The target is an MmcQ/YjbR family DNA-binding protein from Alphaproteobacteria: MQRGFVDIYCRGLLGTARTTPFGDDVVIWTVHGHMFAAYAQDGEGLSLRIADKITAHQLVGQKRAVTSPYLKGTGWVLFPWETAPTELRDWIFKSYRLVLNDGNTGVS

The starting design is an 87-residue minibinder: ESVDAYLDRLLDSPKFKKLKKHGSPKEAAKEVVKQYKKAKNKYIFTVEALDKFFRKWLEKRKKKFPKEFLKELEKEWEKLIEELEKQ

This is the structural model for those sequences.
């Protein structure tokens, strides 16, 4: 349910691609080749990039997300699948926009 | 093409099928580990995530792999994990 919702929403965003580098076990959504969302089929939720460390820290402190167990680097948090779909969609879009804008800096 | 699909095709090719069983199982093991190292460099996976992906891949396949290949694979994998954990 949640994974299907994520895939439908991400597919509707311009310039995105769904990739499965380890078969169907891990899904990575990219925009212009830059990763903005990822999940494992047997995982606990959706990993998304957050704009700044203060916001990421607040989400973890509020127990709305956890530091991503899968992706290293500043600002990657995992939202549990129990997250309300509308809230998850809003965070997906923010991650998409952040990564799309950062793609002009050459960070991959 | 996923790493899983690529490795299945490569390990079943005449070259690596022979290396896995009768040639150099170490060379075949190094190629598997090389593909996971490439995937980590392309994506910013944690070492823990990479290990999980490899173990899941191996668990699905280990019953049909020769024991010498499995032994070399474990050795090469532990070398990679130790290298990455020092970073």
């Amino acid at each position: 349910m949640q994974r299907g919702f994520v895939d439908i929403y991400c597919r509707g965003l311009l310039g995105t691609a769904r990739t499965t580098p380890f078969g169907d076990d891990v899904v990575i959504w990219t925009v212009h080749g830059h990763m903005f969302a990822a999940y494992a089929q047997d995982g606990e939720g959706l990993s998304l990039r957050i704009a700044d460390k203060i916001t990421a820290h607040q989400l973890v402190g509020q127990k709305r997300a956890v530091t991503s167990p899968y992706l290293k680097g500043t600002g990657w948090v995992l939202f549990p699948w129990e997250t309300a779909p509308t809230e998850l969609r809003d965070w997906i879009f923010k991650s998409y926009r952040l990564v799309l804008n950062d793609g002009n800096t050459g960070v991959s | 093409e996923s790493v899983d699909a690529y490795l299945d095709r490569l390990l079943d090719s005449p070259k690596f099928k022979k290396l896995k069983k009768h040639g150099s199982p170490k060379e075949a093991a190094k190629e598997v580990v090389k593909q996971y190292k490439k995937a980590k460099n392309k994506y910013i996976f944690t070492v823990e995530a990479l290990d999980k992906f490899f173990r899941k891949w191996l668990e699905k396949r280990k019953k049909k792999f020769p024991k010498e290949f499995l032994k070399e694979l474990e050795k090469e994998w532990e070398k990679l994990i130790e290298e990455l954990e020092k970073q």

The site spans two target loops and the strands beside them. One loop presents Pro21 and Phe22, followed by the acidic Asp24 and Asp25; the other includes Pro69 through Lys72. The strands contribute the nonpolar Val26, Ile28 and Met35. The binder meets this surface with its N-terminal end, helices 3 and 4, and the loop connecting those helices.

Every structure and binding effect here is a computational prediction, not a measurement. All swaps are in the binder, and each mutant is built on and compared with the baseline, the best design so far.

Q: Assume I44G is introduced. Is binding predicted to drop?

A: No, it's predicted to stay level, and the baseline stands. In the connecting loop, glycine gives up isoleucine's contact with target Trp76 but keeps the backbone hydrogen bond to target Lys72, which needs no side chain.

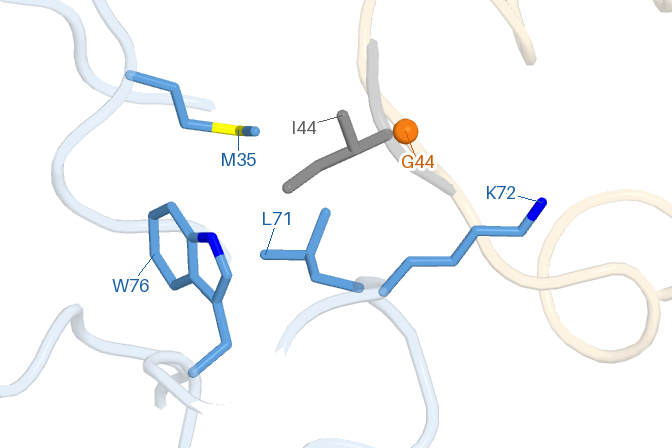
I44G beside target Met35, Leu71, Lys72 and Trp76, with the old side chain gray, the new residue orange and target residues blue. Here and below, any dashes link polar atoms that lie close in one sampled model; the text goes by what most predictions agree on, which may be fewer bonds.

Q: If the baseline acquires Y36F, which direction does predicted binding move?

A: Upward, and Y36F is carried forward. Either ring on helix 3 rests against target Phe22. Shedding the hydroxyl may suit that nonpolar neighbor, though the contacts show no difference.

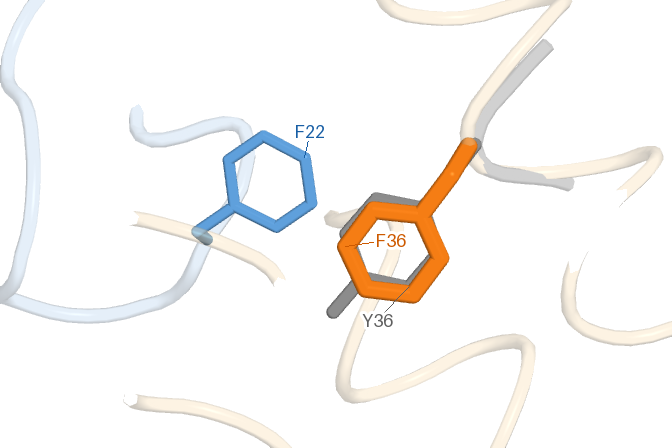
Y36F beside target Phe22.

Q: Evaluate A39N with I44G: better binder, worse binder, or equivalent?

A: A better binder, by prediction, and both swaps join the baseline. On helix 3, Ala39 touches only target Phe22; asparagine also reaches target Pro21 and hydrogen-bonds to its backbone. Gly44 sheds nonpolar contacts but still bonds to target Lys72. Binder Leu50 and Phe53 gain target Phe22 and Tyr70 respectively, while the binder's N-terminal end loses packing. Since I44G alone makes little difference, the new hydrogen bond is a plausible cause, though this pair does not isolate it.

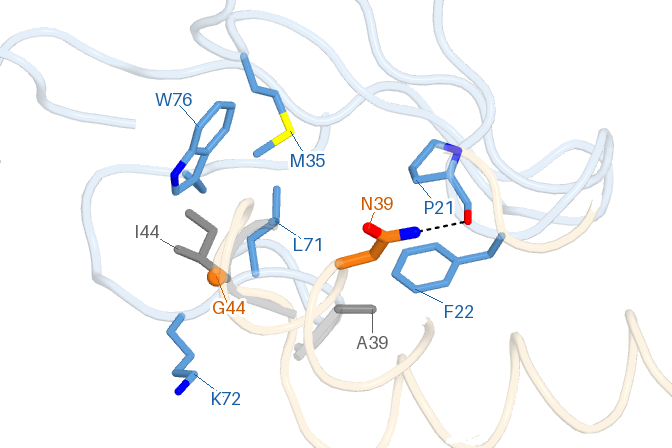
A39N and I44G among target Pro21, Phe22, Met35, Leu71, Lys72 and Trp76.

Q: Would K60H be a gain or a loss for predicted binding?

A: Neither one, so Lys60 stays. On helix 4, a salt bridge to target Asp25 becomes a hydrogen bond, apparently an adequate substitute.

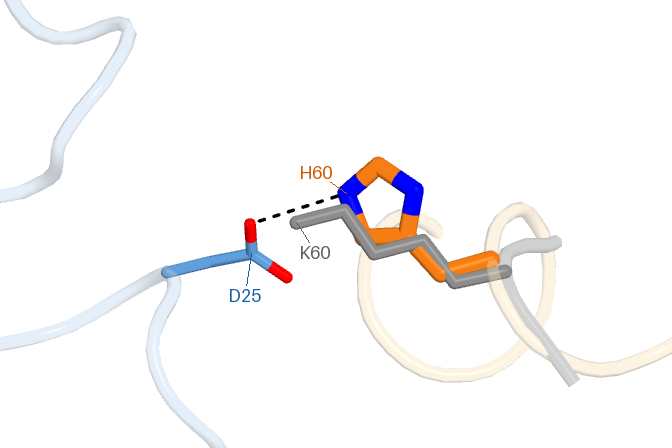
K60H beside target Asp25.

Q: Compared with the baseline, does the mutant carrying N39G and F45I have improved binding?

A: No, predicted binding declines sharply. Gly39 loses the bond to target Pro21 and only grazes Phe22. In the connecting loop, Phe45 reaches target Phe22, Ile28, Tyr70 and Leu71, whereas isoleucine keeps just Phe22. Either swap could be responsible.

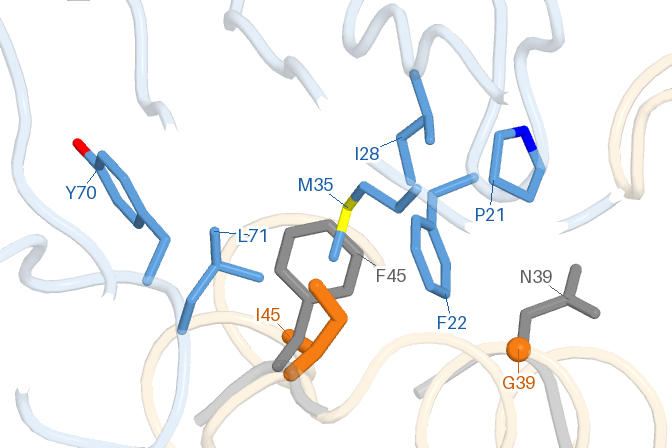
N39G and F45I among target Pro21, Phe22, Ile28, Met35, Tyr70 and Leu71.

Q: Assume G44Q and R61N are introduced. Is binding predicted to drop?

A: Yes, steeply. Gln44 preserves the backbone bond to target Lys72, and position 61 on helix 4 loses only a glancing touch with target Gly23. However, binder Thr46 loses its hydrogen bond to target Pro69. Replacing flexible glycine may disturb the loop, but neither swap is tested alone.

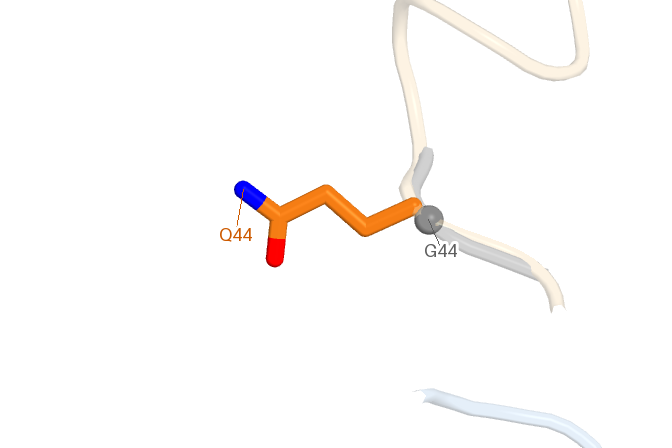
G44Q, with no target residue near enough to draw.

Q: If the baseline acquires N39W and Y43D, which way does predicted binding move?

A: Far downward, with no reliable placement on the target. Tryptophan replaces the small amide that bonds to target Pro21. Aspartate puts a charge where Tyr43, on helix 3, lies against target Pro21, Ile28 and Met35. Both are plausible mismatches.

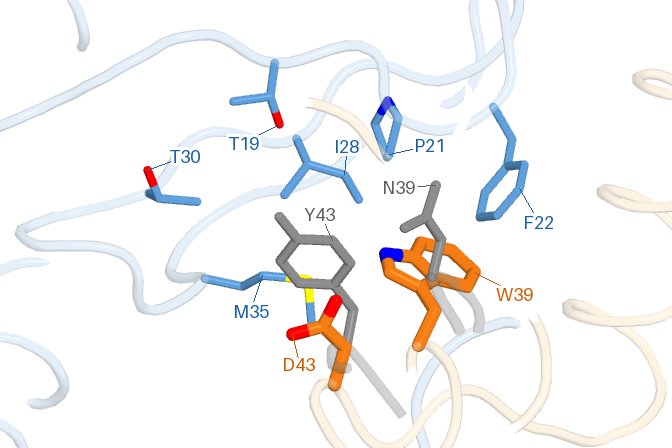
N39W and Y43D among target Thr19, Pro21, Phe22, Ile28, Thr30 and Met35.

Q: Evaluate F45P: better binder, worse binder, or equivalent?

A: A much worse binder, as modelled, and its bound position is uncertain. Proline removes the ring that touches target Phe22, Ile28, Tyr70 and Leu71. It also restricts the backbone, perhaps misaligning the hydrogen bonds on either side.

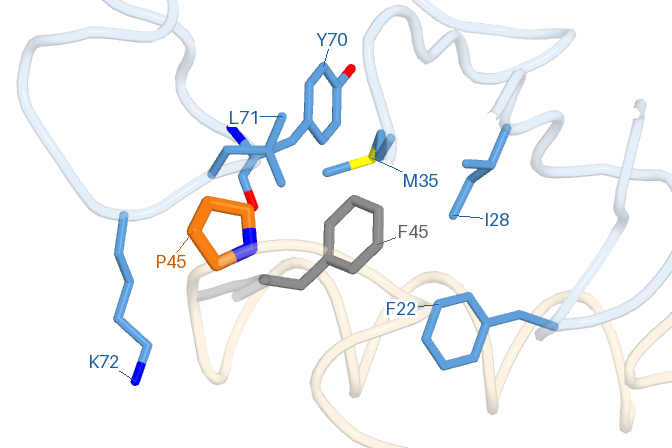
F45P overlaid on the earlier design's pose, near target Phe22, Ile28, Tyr70 and Leu71.

Q: Would N39I with T46W be a gain or a loss?

A: A large predicted loss, leaving no trustworthy complex. Isoleucine's side chain cannot hydrogen-bond to target Pro21. Tryptophan is much bulkier than Thr46, which ties the connecting loop to the backbone of target Pro69 and Tyr70. Either change might suffice.

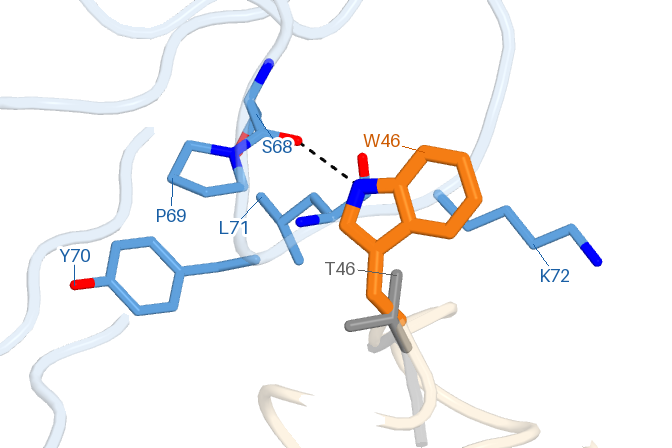
T46W beside target Ser68 through Lys72.

Q: Against the baseline, does the D4G version have improved binding?

A: No, predicted binding declines. On helix 1, Asp4 merely brushes target Gly23. Glycine gains a backbone hydrogen bond to target Pro21, but binder Val3 loses its own, and binder Ser2 moves from target Pro21 to Thr19. The segment seems to slip into a less favorable alignment.

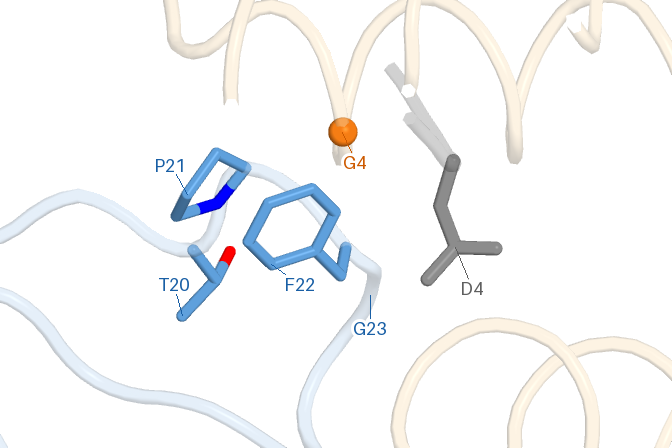
D4G, with the old binder overlaid on the new pose, beside target Thr20 through Gly23.

Q: Assume T46F is introduced. Is binding predicted to drop?

A: Yes, greatly, and no dependable bound arrangement emerges. Phenylalanine lacks the hydroxyl with which threonine can bond to target Pro69, and its ring may crowd target Leu71 and Lys72. This position appears to suit a small polar side chain.

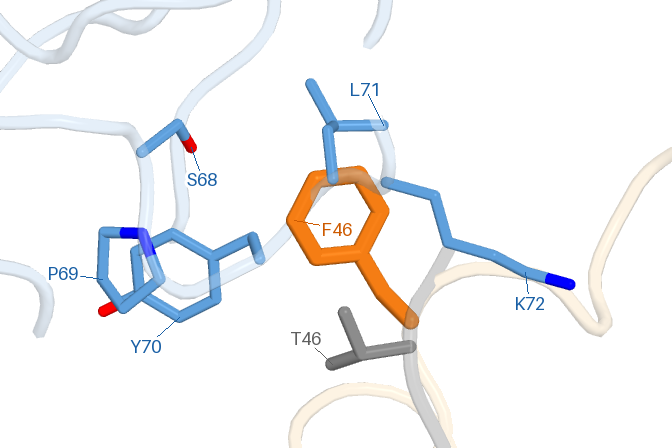
T46F overlaid on the earlier design's pose, beside target Ser68 through Lys72.

Q: If the baseline acquires F45L, where does predicted binding go?

A: Far downward. Leucine keeps target Phe22 but loses Ile28, Tyr70 and Leu71. Binder Asn39 also loses its bond to target Pro21, suggesting that the disturbance spreads beyond the loop. A new salt bridge from binder Lys52 to target Asp42 evidently fails to compensate.

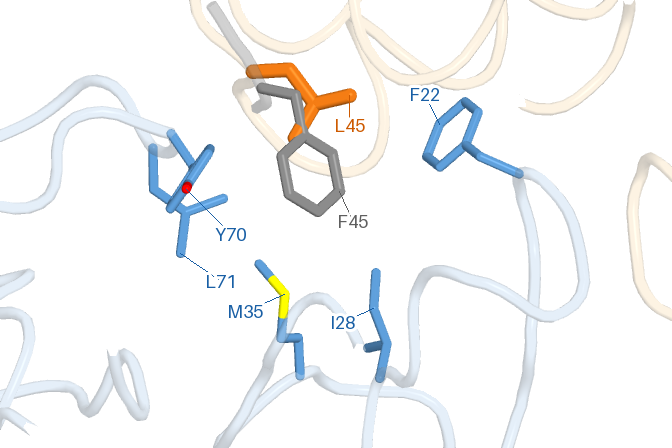
F45L among target Phe22, Ile28, Met35, Tyr70 and Leu71.

Q: Evaluate V47I: better binder, worse binder, or equivalent?

A: Equivalent, by prediction, so valine stays. Neither side chain at this helix 4 position makes lasting contact with the target, which probably explains why the extra carbon matters little.

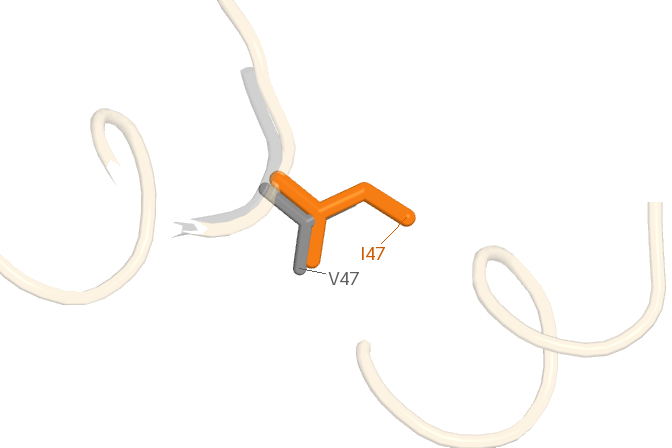
V47I, with no target residue near enough to draw.

Q: Would V3M with N39F be a gain or a loss?

A: A predicted loss. On helix 1, Met3 keeps the backbone bond to target Pro21 and adds contact with Phe22. Binder Phe39 touches both but forfeits asparagine's hydrogen bond, while binder Phe45 loses target Phe22 and Ile28. The added nonpolar bulk seems to displace existing packing.

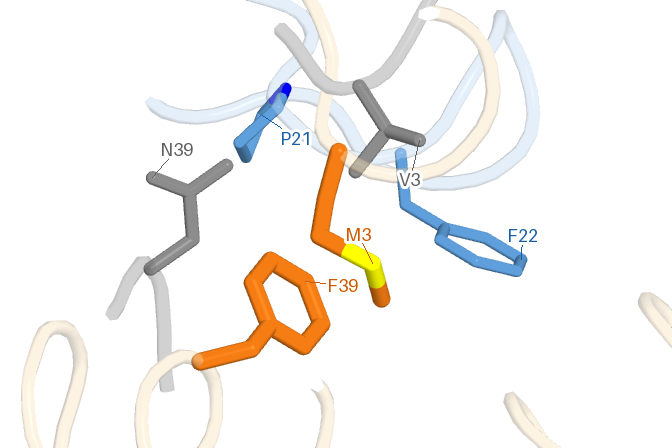
V3M and N39F beside target Pro21 and Phe22.

Q: Compared with the baseline, does the mutant carrying F45W and T46D bind better?

A: No, predicted binding declines severely, and the binder cannot be placed with confidence. Tryptophan may be too large for the space by target Phe22 and Ile28, while aspartate's charge would poorly suit the backbone carbonyl of target Pro69. Their effects cannot be separated.

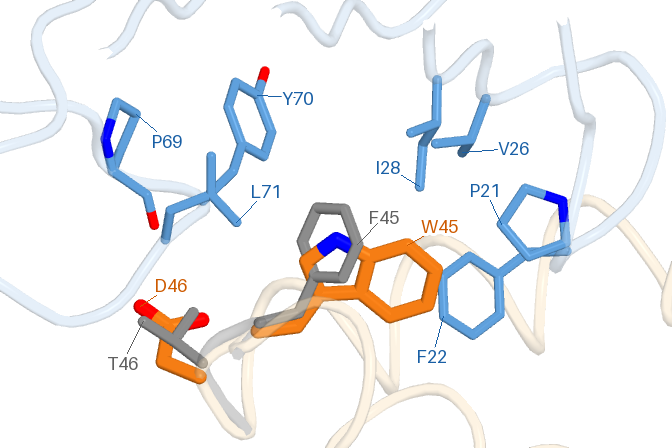
F45W and T46D overlaid on the earlier design's pose, near target Phe22, Ile28, Pro69, Tyr70 and Leu71.

Q: Assume F45V is introduced. Is binding predicted to drop?

A: No, it's predicted to rise, and F45V joins the baseline. Of the ring's target partners, valine keeps only Phe22. Elsewhere, binder Val3 settles against target Pro21 and Phe22, and binder Lys60 adds a salt bridge to target Asp24. Leucine keeps the same direct contact yet fares badly, so that contact cannot explain the gain. Compact valine may let the whole binder seat better.

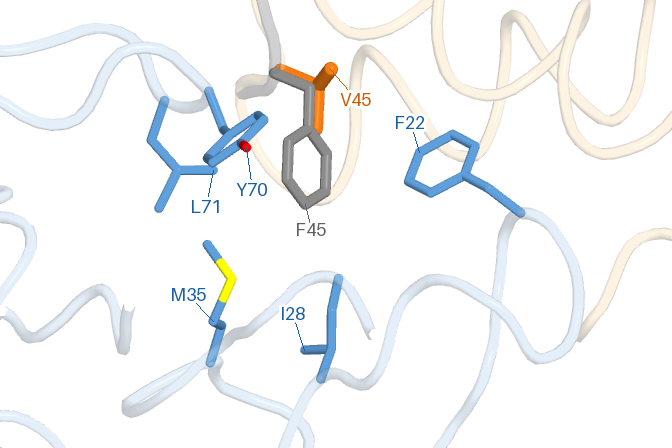
F45V among target Phe22, Ile28, Met35, Tyr70 and Leu71.

Q: If this baseline acquires N39F, which direction does predicted binding move?

A: Sharply downward. The ring still touches target Pro21 and Phe22, but the hydrogen bond disappears, and binder Val45 and Leu50 both lose target Phe22. Bulk here appears to cost neighboring contacts as well.

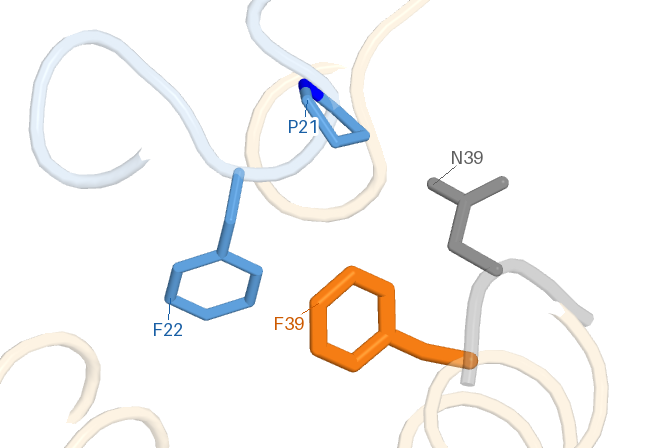
N39F beside target Pro21 and Phe22.

Q: Evaluate V3I with N39A: better binder, worse binder, or equivalent?

A: A far worse binder, as computed. Ile3 reproduces valine's contacts, whereas Ala39 loses target Pro21 altogether, and binder Phe36 parts from target Phe22. The contacts point toward position 39, though a paired swap cannot settle that.

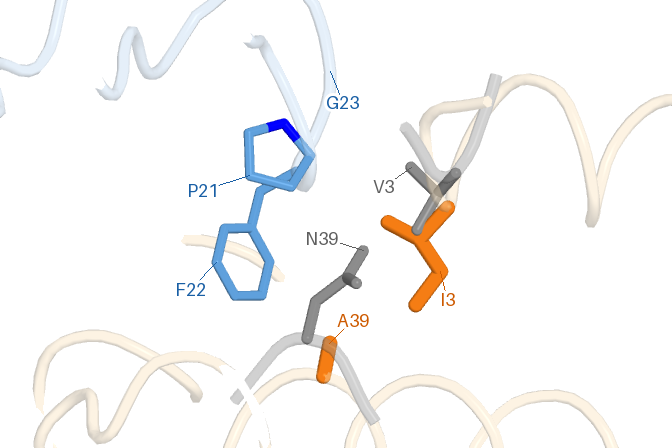
V3I and N39A beside target Pro21, Phe22 and Gly23.

Q: Would N39A alone be a gain or a loss?

A: A large predicted loss, with no convincing bound structure. Alanine adds no bulk, so the likely cause is the missing amide and its hold on the backbone of target Pro21. That fits the poor showing of every mutant that replaces Asn39.

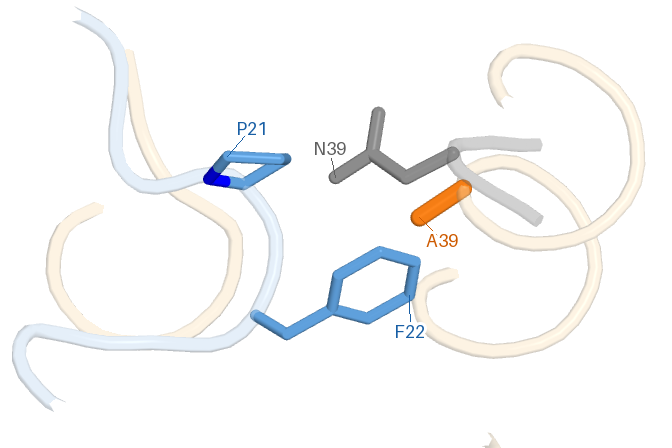
N39A beside target Pro21 and Phe22.

The best design overall carries Y36F, A39N, I44G and F45V: ESVDAYLDRLLDSPKFKKLKKHGSPKEAAKEVVKQFKKNKNKYGVTVEALDKFFRKWLEKRKKKFPKEFLKELEKEWEKLIEELEKQ

It is predicted to bind far better than the start, and its interface is modelled with confidence.

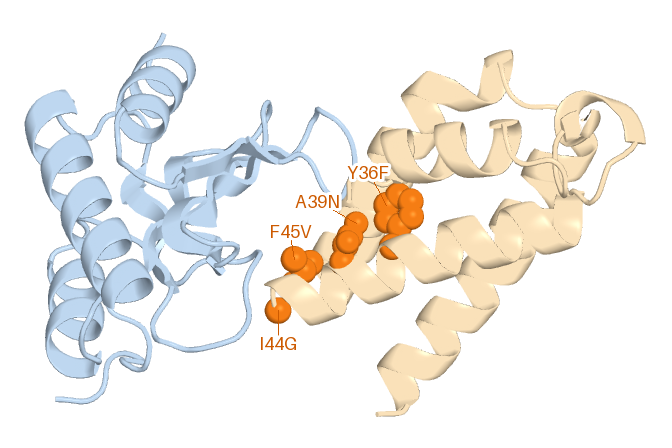
The final complex, with the target pale blue, the binder pale orange and side chains that differ from the start as orange spheres.

For this target, the predictions favor a nonpolar cradle around its Phe22, built from binder Val3, Phe36, Val45, Leu50 and Phe53, with binder Tyr43 covering target Pro21, Ile28 and Met35. Fit seems to matter more than size: phenylalanine is preferred to tyrosine at 36, and valine to phenylalanine at 45.

They also favor hydrogen bonds to the target's loop backbones: binder Val3 and Asn39 to target Pro21, binder Gly44 to target Lys72, and binder Thr46 to target Pro69 and Tyr70. Positions 39 and 46 do best with their small polar side chains. Binder Lys56 pairs with target Asp42, and binder Lys60 with target Asp24 and Asp25, although histidine at 60 is tolerated where tested.

The predictions argue against replacing binder Asn39, putting an aromatic ring at 46, using leucine or proline at 45, or placing glycine at 4.